Reshaping a nanobody against the sulfur relay protein TusB/DsrH

The surface this nanobody covers runs from a helix, across several strands, to the neighboring loops, mixing acidic side chains with hydrophobic ones. It belongs to the sulfur relay protein TusB/DsrH from Spongiibacter. Every structure and every effect on binding here is computed, not measured.

Target sequence: MTLHILQTRQSLQRALPAIAAEDCLLLLADACYLALSDTLPKSHSVYALTDDAILRGITLPDTISGIDMAEFVELSGQHTHSASW

Starting nanobody: QVQLVESGGGSVQAGGSLRLSCAASGYTFSIHIMGWFRQAPGKEREGVAALGTGISRTYYADSVKGRFTVSLDNAKNTVYLQMNSLKPEDTALYYCAAALRANNKWDRPEYYDYWGQGTQVTVSA

The two are predicted to dock like this:
């Protein structure tokens, strides 16, 4: 199980070939703008750092779980690998 | 495929306690939220409590905060609902549900993919 950490709008394109069925996505920083489009894989769990979304004026849709920094650490510990894109 | 089996329902007097169990089997690695819902006759199904399995966030309806506790035993793939200080208005059919994807609306039934058959809880005055 890999947690794919996306940090820019372009990160999704780079990560897509590496996303396995059981993997999760985390939106940080400018990747939070991906929440405003329908480009994210619908078959995977998507999290977003709430503070980063708020700073950008983004209201997360119901399909994306907003998390804080402590929850990010916990989520990372639940995955055998993390990859930043 | 995920199967959910509830147990622990029954009758109790007001002020009493019950513990509900929900055992999950099948492709449980894909579960991201497990929740408890309830429905009384003539009422809409409502969210009671939920727990994230990827993150340890718990959620409670205002009407049960301080009285109910949701917890997870990962070794048994079982979620529990400890119900204390029960009131007659807690009488309902209680359902366990599982969501395969993380979401921002723990109390919305439409975000849950699998449901148990329900277990009856009856609280007498």
């Amino acid at each position: 199980m890999t947690l794919h950490i996306l940090q820019t709008r372009q990160s999704l394109q780079r990560a897509l070939p590496a996303i396995a069925a059981e993997d999760c996505l985390l939106l940080l920083a400018d990747a939070c703008y991906l929440a405003l489009s329908d480009t994210l894989p619908k078959s995977h769990s998507v999290y977003a750092l709430t503070d980063d979304a708020i700073l950008r004026g983004i209201t997360l849709p119901d399909t994306i779980s907003g998390i804080d920094m402590a929850e990010f650490v916990e989520l990372s510990g639940q995955h055998t690998h993390s990859a930043s894109w | 495929q995920v199967q959910l089996v509830e147990s622990g329902g029954g009758s109790v007097q007001a002020g009493g306690s019950l513990r509900l169990s929900c055992a999950a089997s099948g492709y449980t690695f894909s579960i991201h939220i497990m929740g408890w819902f309830r429905q009384a006759p003539g009422k809409e199904r409502e969210g009671v409590a939920a727990l994230g399995t990827g993150i340890s966030r718990t959620y409670y309806a205002d009407s049960v905060k301080g009285r109910f506790t949701v917890s997870l035993d990962n070794a048994k793939n079982t979620v529990y609902l400890q119900m204390n200080s029960l009131k007659p208005e807690d009488t309902a059919l209680y359902y366990c549900a599982a969501a395969l994807r993380a979401n921002n609306k723990w109390d919305r039934p439409e975000y849950y993919d699998y449901w148990g058959q329900g277990t009856q809880v009856t609280v007498s005055a």

Numbering runs sequentially along each chain, without an antibody scheme. Mutated residues are always the binder's, and the partners they touch are the target's. Each mutant is compared with the parent, the best design so far.

What happens with leucine in place of Thr53 and histidine in place of Ser56 in CDR2, plus leucine in place of Ala102 in CDR3? Thr53 grazes Gln78, Ser56 hydrogen-bonds to Glu74, and Ala102 lies against Tyr47 while its backbone bonds to Ser45. The mutant comes out behind in the prediction, with no reliable placement. Lost bonding or crowding could be responsible.

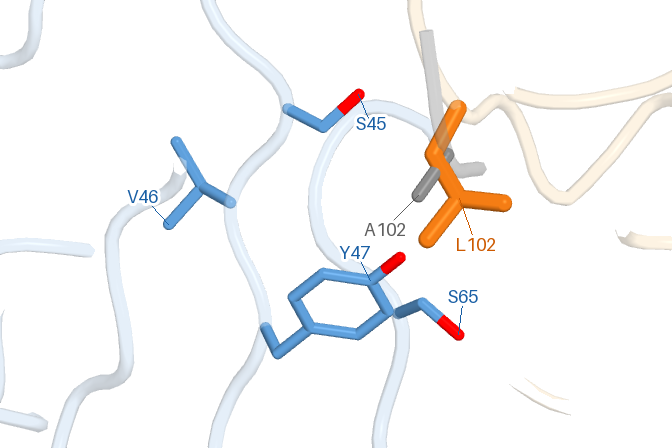
Leucine in place of Ala102, with the old side chain gray, the new one orange, and target residues, including Ser45 and Tyr47, blue. Each close-up shows one of several predicted models, with close polar atoms joined by dashes; the description keeps to bonds found in a majority of the models.

What about methionine in place of Arg57? This CDR2 arginine forms a salt bridge with Glu71 and a hydrogen bond to the Gly66 backbone. The predicted loss is large, and the binder's position becomes uncertain. The likely reason is that methionine offers neither a charge nor a side-chain donor.

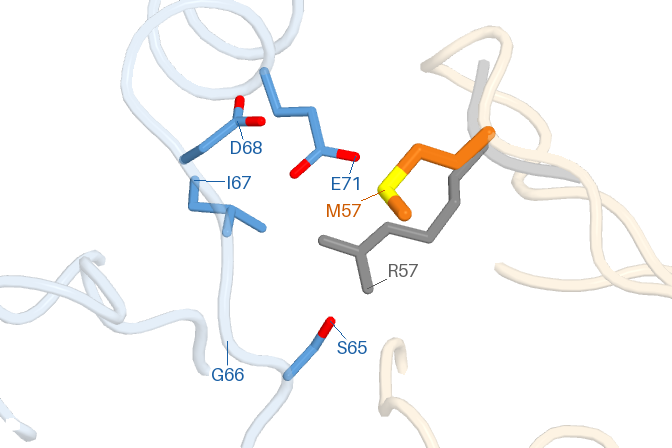
Methionine in place of Arg57, overlaid on the parent's pose near target Gly66 and Glu71.

How does tyrosine fare in place of Ile55, which rests on the helix at Glu71 and Leu75? Predicted binding is about the same. Tyrosine contacts Tyr47, Ile67 and Glu71 and hydrogen-bonds to Ser65, while the binder's Lys105 gains a salt bridge to Asp62. Leaving Leu75 may offset these additions.

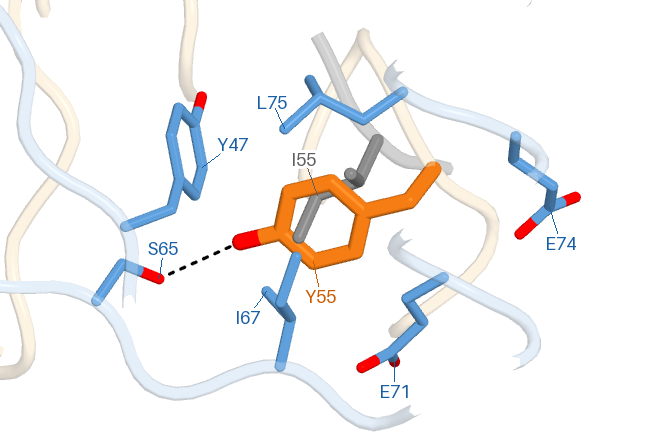
Tyrosine in place of Ile55, near target Tyr47, Ser65, Ile67 and Glu71.

What follows from lysine in place of Arg108, a CDR3 residue with no steady partner in this parent? The prediction is essentially level. Lysine finds no partner either, which probably explains it, although the binder's Asn104 loses its packing against Asp62.

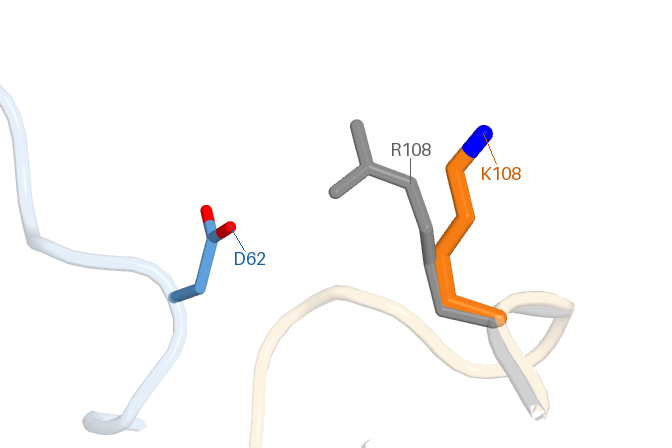
Lysine in place of Arg108, near target Asp62.

Suppose we put aspartate in place of Gly54, phenylalanine in place of Leu100 and tryptophan in place of Ala102? Gly54, in CDR2, skims Tyr47, Glu74, Leu75 and Gln78; Leu100 brushes Ser45; Ala102 meets Ser45 and Tyr47. There is no clear predicted gain or loss. Aspartate bonds to Tyr47 and touches Leu75, phenylalanine stays marginal, and tryptophan keeps the backbone bond while leaning on Ser65. The binder's His32 loses its hydrogen bonds to Ser45 and Tyr47, perhaps cancelling the new contacts.

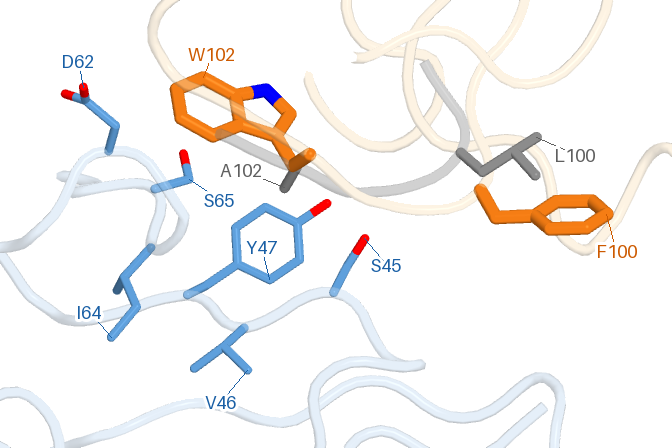
Tryptophan in place of Ala102 and phenylalanine in place of Leu100, near target Ser45, Tyr47 and Ser65.

What does phenylalanine do in place of Tyr111, which hydrogen-bonds from CDR3 to Asp62 in a target loop? Predicted binding holds steady. The ring now rests against Asp62, suggesting that the hydroxyl is dispensable.

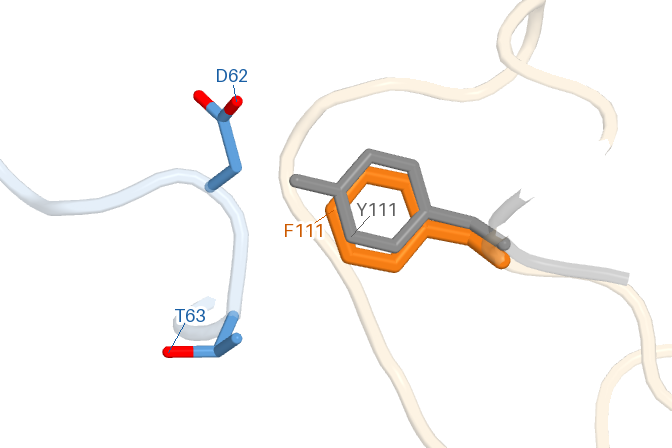
Phenylalanine in place of Tyr111, near target Asp62 and Thr63.

How about tyrosine in place of Arg57, with serine in place of both Ala102 and Asn104? Arg57 holds Gly66 and Glu71, Ala102 meets Ser45 and Tyr47, and Asn104 lies against Asp62, bonded backbone to backbone. The combination is predicted to impair binding severely, and no dependable pose emerges. Losing the arginine is a plausible cause, given the methionine mutant, but the serines may contribute.

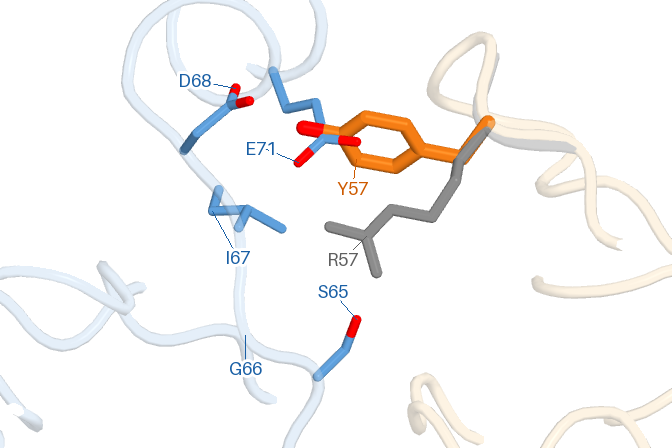
Tyrosine in place of Arg57, overlaid on the parent's pose near target Gly66 and Glu71.

What would you expect from serine in place of Gly54, glutamate in place of Ile55 and aspartate in place of Tyr111? Gly54 skims the helix and Tyr47, Ile55 contacts Glu71 and Leu75, and Tyr111 bonds to Asp62. This mutant comes out far behind in the prediction and cannot be placed reliably. Repulsion seems likely, since both new acids replace residues that face target acids.

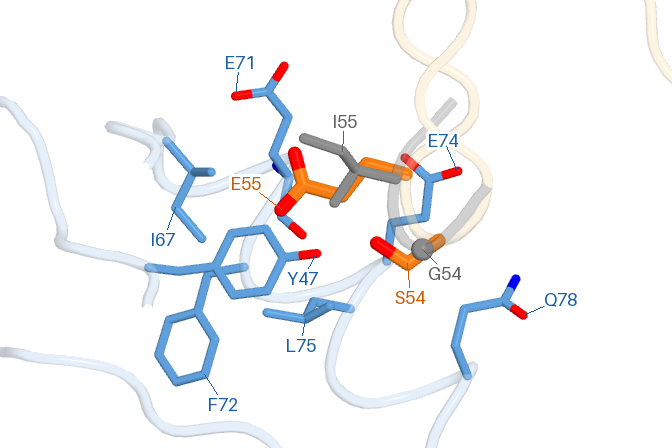
Glutamate in place of Ile55 and serine in place of Gly54, overlaid on the parent's pose near target Glu71, Glu74 and Leu75.

Where do we land with glutamine in place of His32, lysine in place of Arg101 and glycine in place of Lys105? His32, in CDR1, bonds to Ser45 and Tyr47; in CDR3, Arg101 bonds to the Lys42 backbone and touches His44, while Lys105 leans on Asp62. The prediction is roughly a tie. Glutamine keeps only the Tyr47 bond, lysine reproduces the arginine's contacts, and glycine scarcely reaches Asp62. The surviving contacts apparently suffice.

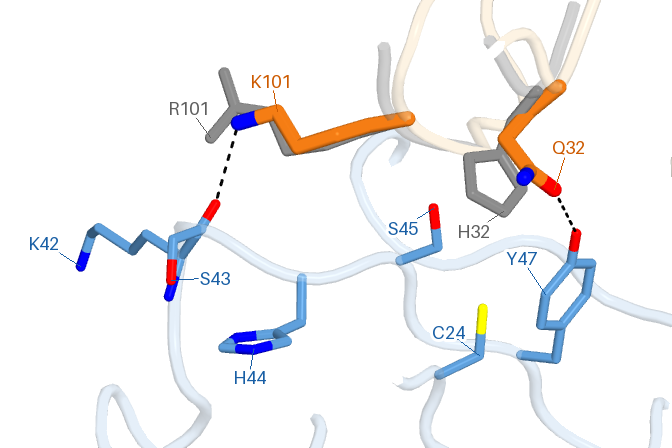
Lysine in place of Arg101 and glutamine in place of His32, near target Lys42, His44, Ser45 and Tyr47.

And glutamate in place of Gly54, that light contact with the helix and Tyr47? Predicted binding hardly moves. Glutamate settles against Leu75, where a charged group presumably has little to offer.

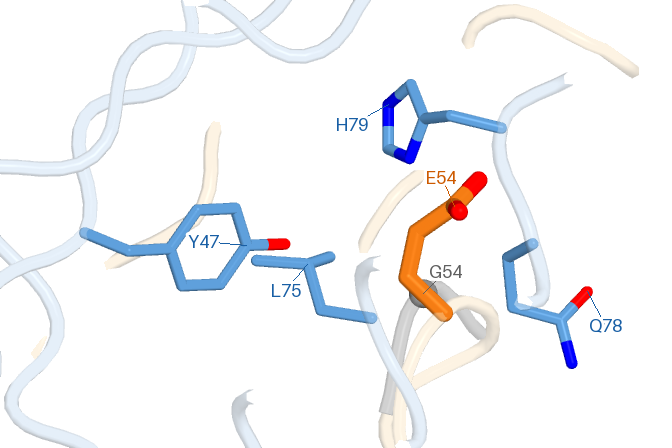
Glutamate in place of Gly54, near target Tyr47, Leu75 and Gln78.

What comes of leucine in place of Ile55, the neighbor of Glu71 and Leu75? The result is a predicted loss, without a trustworthy pose to explain it. Since tyrosine is tolerated here, leucine's particular shape may be the problem.

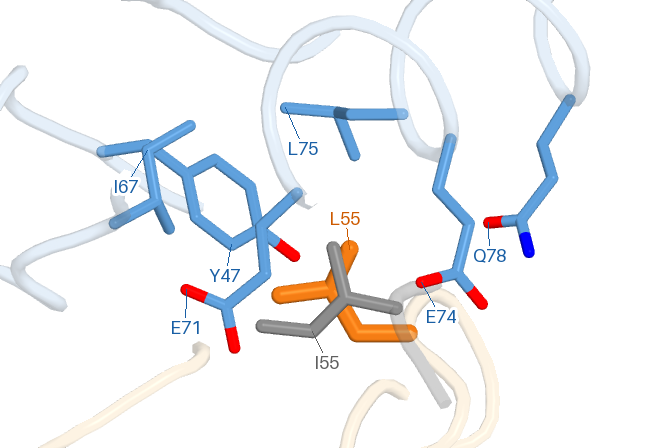
Leucine in place of Ile55, near target Ile67, Glu71 and Leu75.

How does asparagine do in place of Phe29, a CDR1 ring lying against Glu22? The mutant is about even with the parent in the prediction. Asparagine only brushes Met1 and Glu22, so the ring's contact probably contributes little.

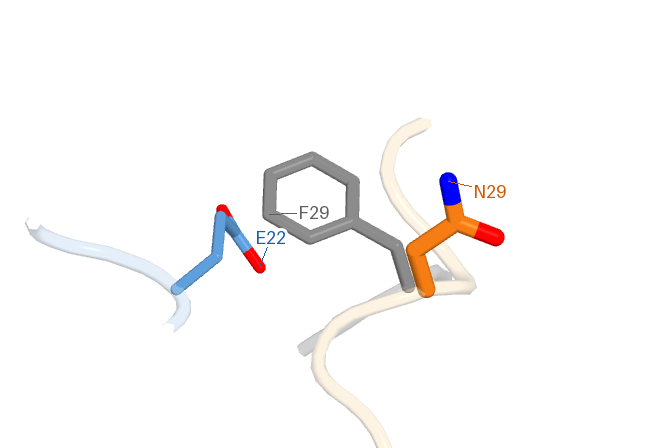
Asparagine in place of Phe29, near target Glu22.

What if we combine asparagine in place of Gly54, alanine in place of Lys105 and phenylalanine in place of Tyr111? The glycine skims the helix and Tyr47, and the other two contact Asp62. Together they are predicted to improve binding, and this mutant becomes the parent. Asparagine rests on Leu75, alanine on Asp62, and phenylalanine on Asp62 and Thr63. Closer packing may help, but no single mutation can take the credit, and phenylalanine alone is neutral.

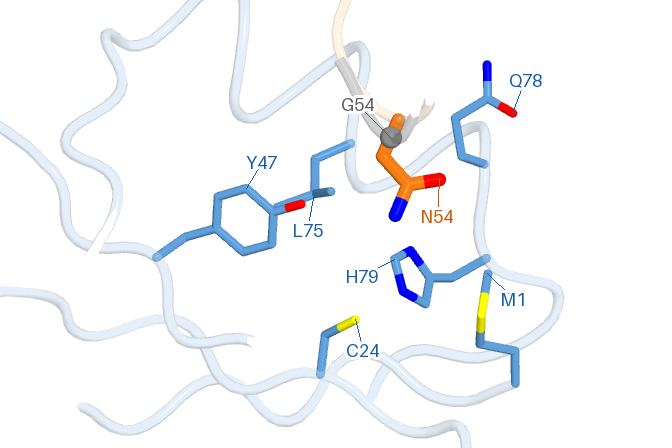
Asparagine in place of Gly54, near target Tyr47, Leu75 and Gln78.

What of alanine in place of Gly52, a CDR2 residue with no lasting target contact? It comes out ahead in the prediction and is carried forward. Alanine has no steady partner either, but the binder's Ile55 now reaches Ile67, while its His32 loses the Tyr47 bond and its Ser56 loses the backbone bond to Glu74. These contacts do not clearly explain the gain; alanine may stiffen the loop.

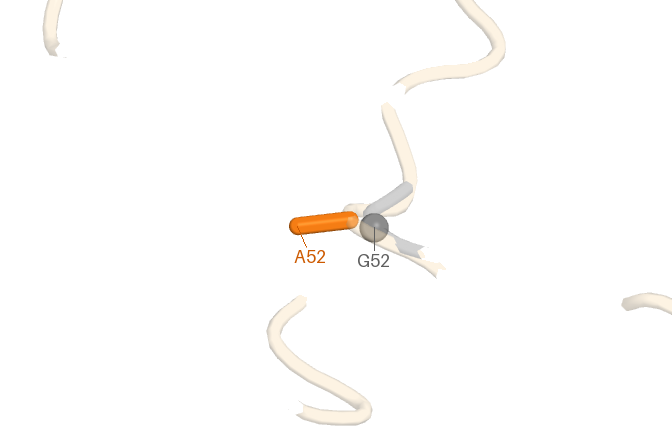
Alanine in place of Gly52, with no target residue close enough to draw.

How does lysine in place of Arg108 fare in this parent, where the arginine forms a salt bridge with Asp62? Predicted binding is practically unchanged, so arginine stays. Lysine preserves the bridge, suggesting that either positive side chain serves, although the binder's Asn104 loses a bond to the Ile64 backbone.

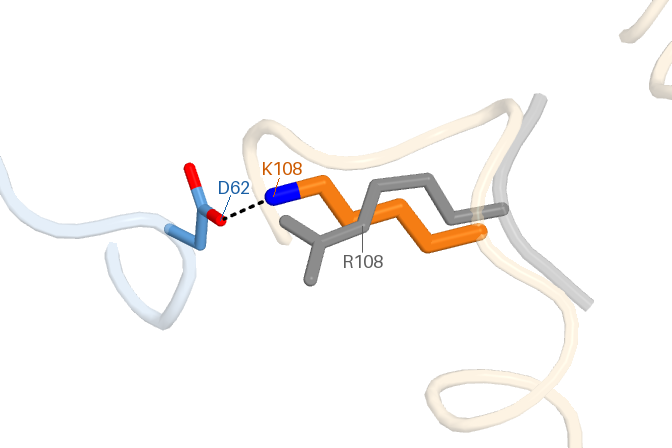
Lysine in place of Arg108, beside target Asp62.

What happens with histidine in place of Asn54, which by now bonds to Tyr47 as well as touching Leu75? This brings a predicted gain, and histidine joins the parent. Its ring lies against Gln78; the binder's His32 regains its bond to Tyr47 and nestles against it, and its Phe29 meets Met1. The benefit may come from a better seating of CDR1.

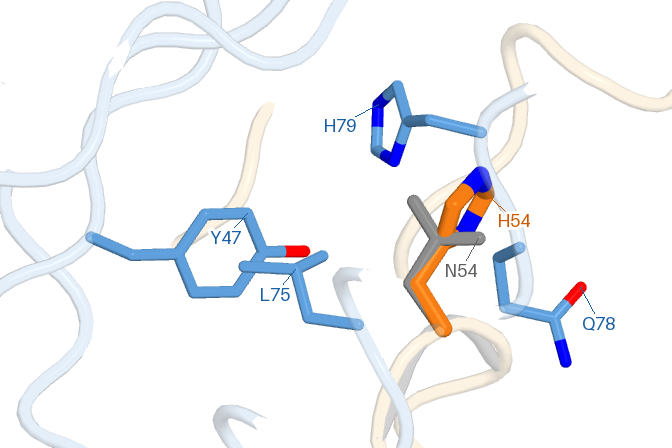
Histidine in place of Asn54, near target Tyr47, Leu75 and Gln78.

What do we get from asparagine in place of both Phe29 and Arg108, with lysine in place of Asn104? Phe29 touches Met1, Arg108 pairs with Asp62, and Asn104 bonds to the backbones of Asp62 and Ile64. A large predicted loss follows. Asn29 only grazes Met1, Asn108 has no steady partner, and Lys104 keeps its Asp62 contacts but trades the Ile64 backbone for that of Leu60. The missing salt bridge is a reasonable suspect, though it is not tested alone.

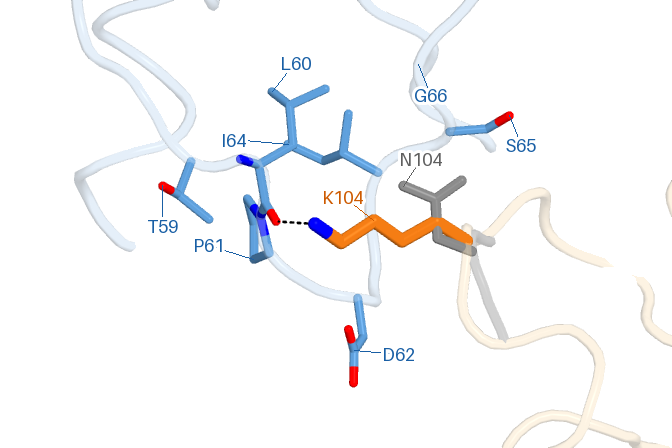
Lysine in place of Asn104, near target Leu60, Asp62 and Ile64.

The best design therefore carries Ala52, His54, Ala105 and Phe111. It comes out far ahead of the start in the prediction, with a confidently modelled interface.

Final nanobody: QVQLVESGGGSVQAGGSLRLSCAASGYTFSIHIMGWFRQAPGKEREGVAALATHISRTYYADSVKGRFTVSLDNAKNTVYLQMNSLKPEDTALYYCAAALRANNAWDRPEFYDYWGQGTQVTVSA

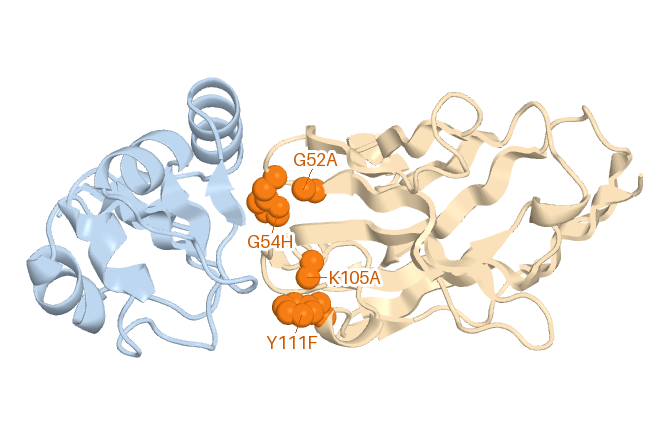
The whole final complex, with the target pale blue, the binder pale orange, and side chains that differ from the start as orange spheres.

So what does this target want from a binder? At the target's helix, the predictions favor the binder's Arg57 pairing with Glu71, its Ser56 bonding to Glu74, and its Ile55 against Leu75 and nearby Ile67, supported by alanine at 52 and histidine at 54. Along the strands, the binder's His32 and Ala102 meet Ser45 and Tyr47, while a long basic side chain at 101 reaches the loop backbone at Lys42. Around the target's Asp62, the favored arrangement is asparagine at binder position 104, a positive charge at 108, and alanine at 105 together with phenylalanine at 111.

The predictions argue against replacing the binder's Arg57 or putting leucine at 55 and, less directly, against facing target acids with more acids or giving up the salt bridge to Asp62.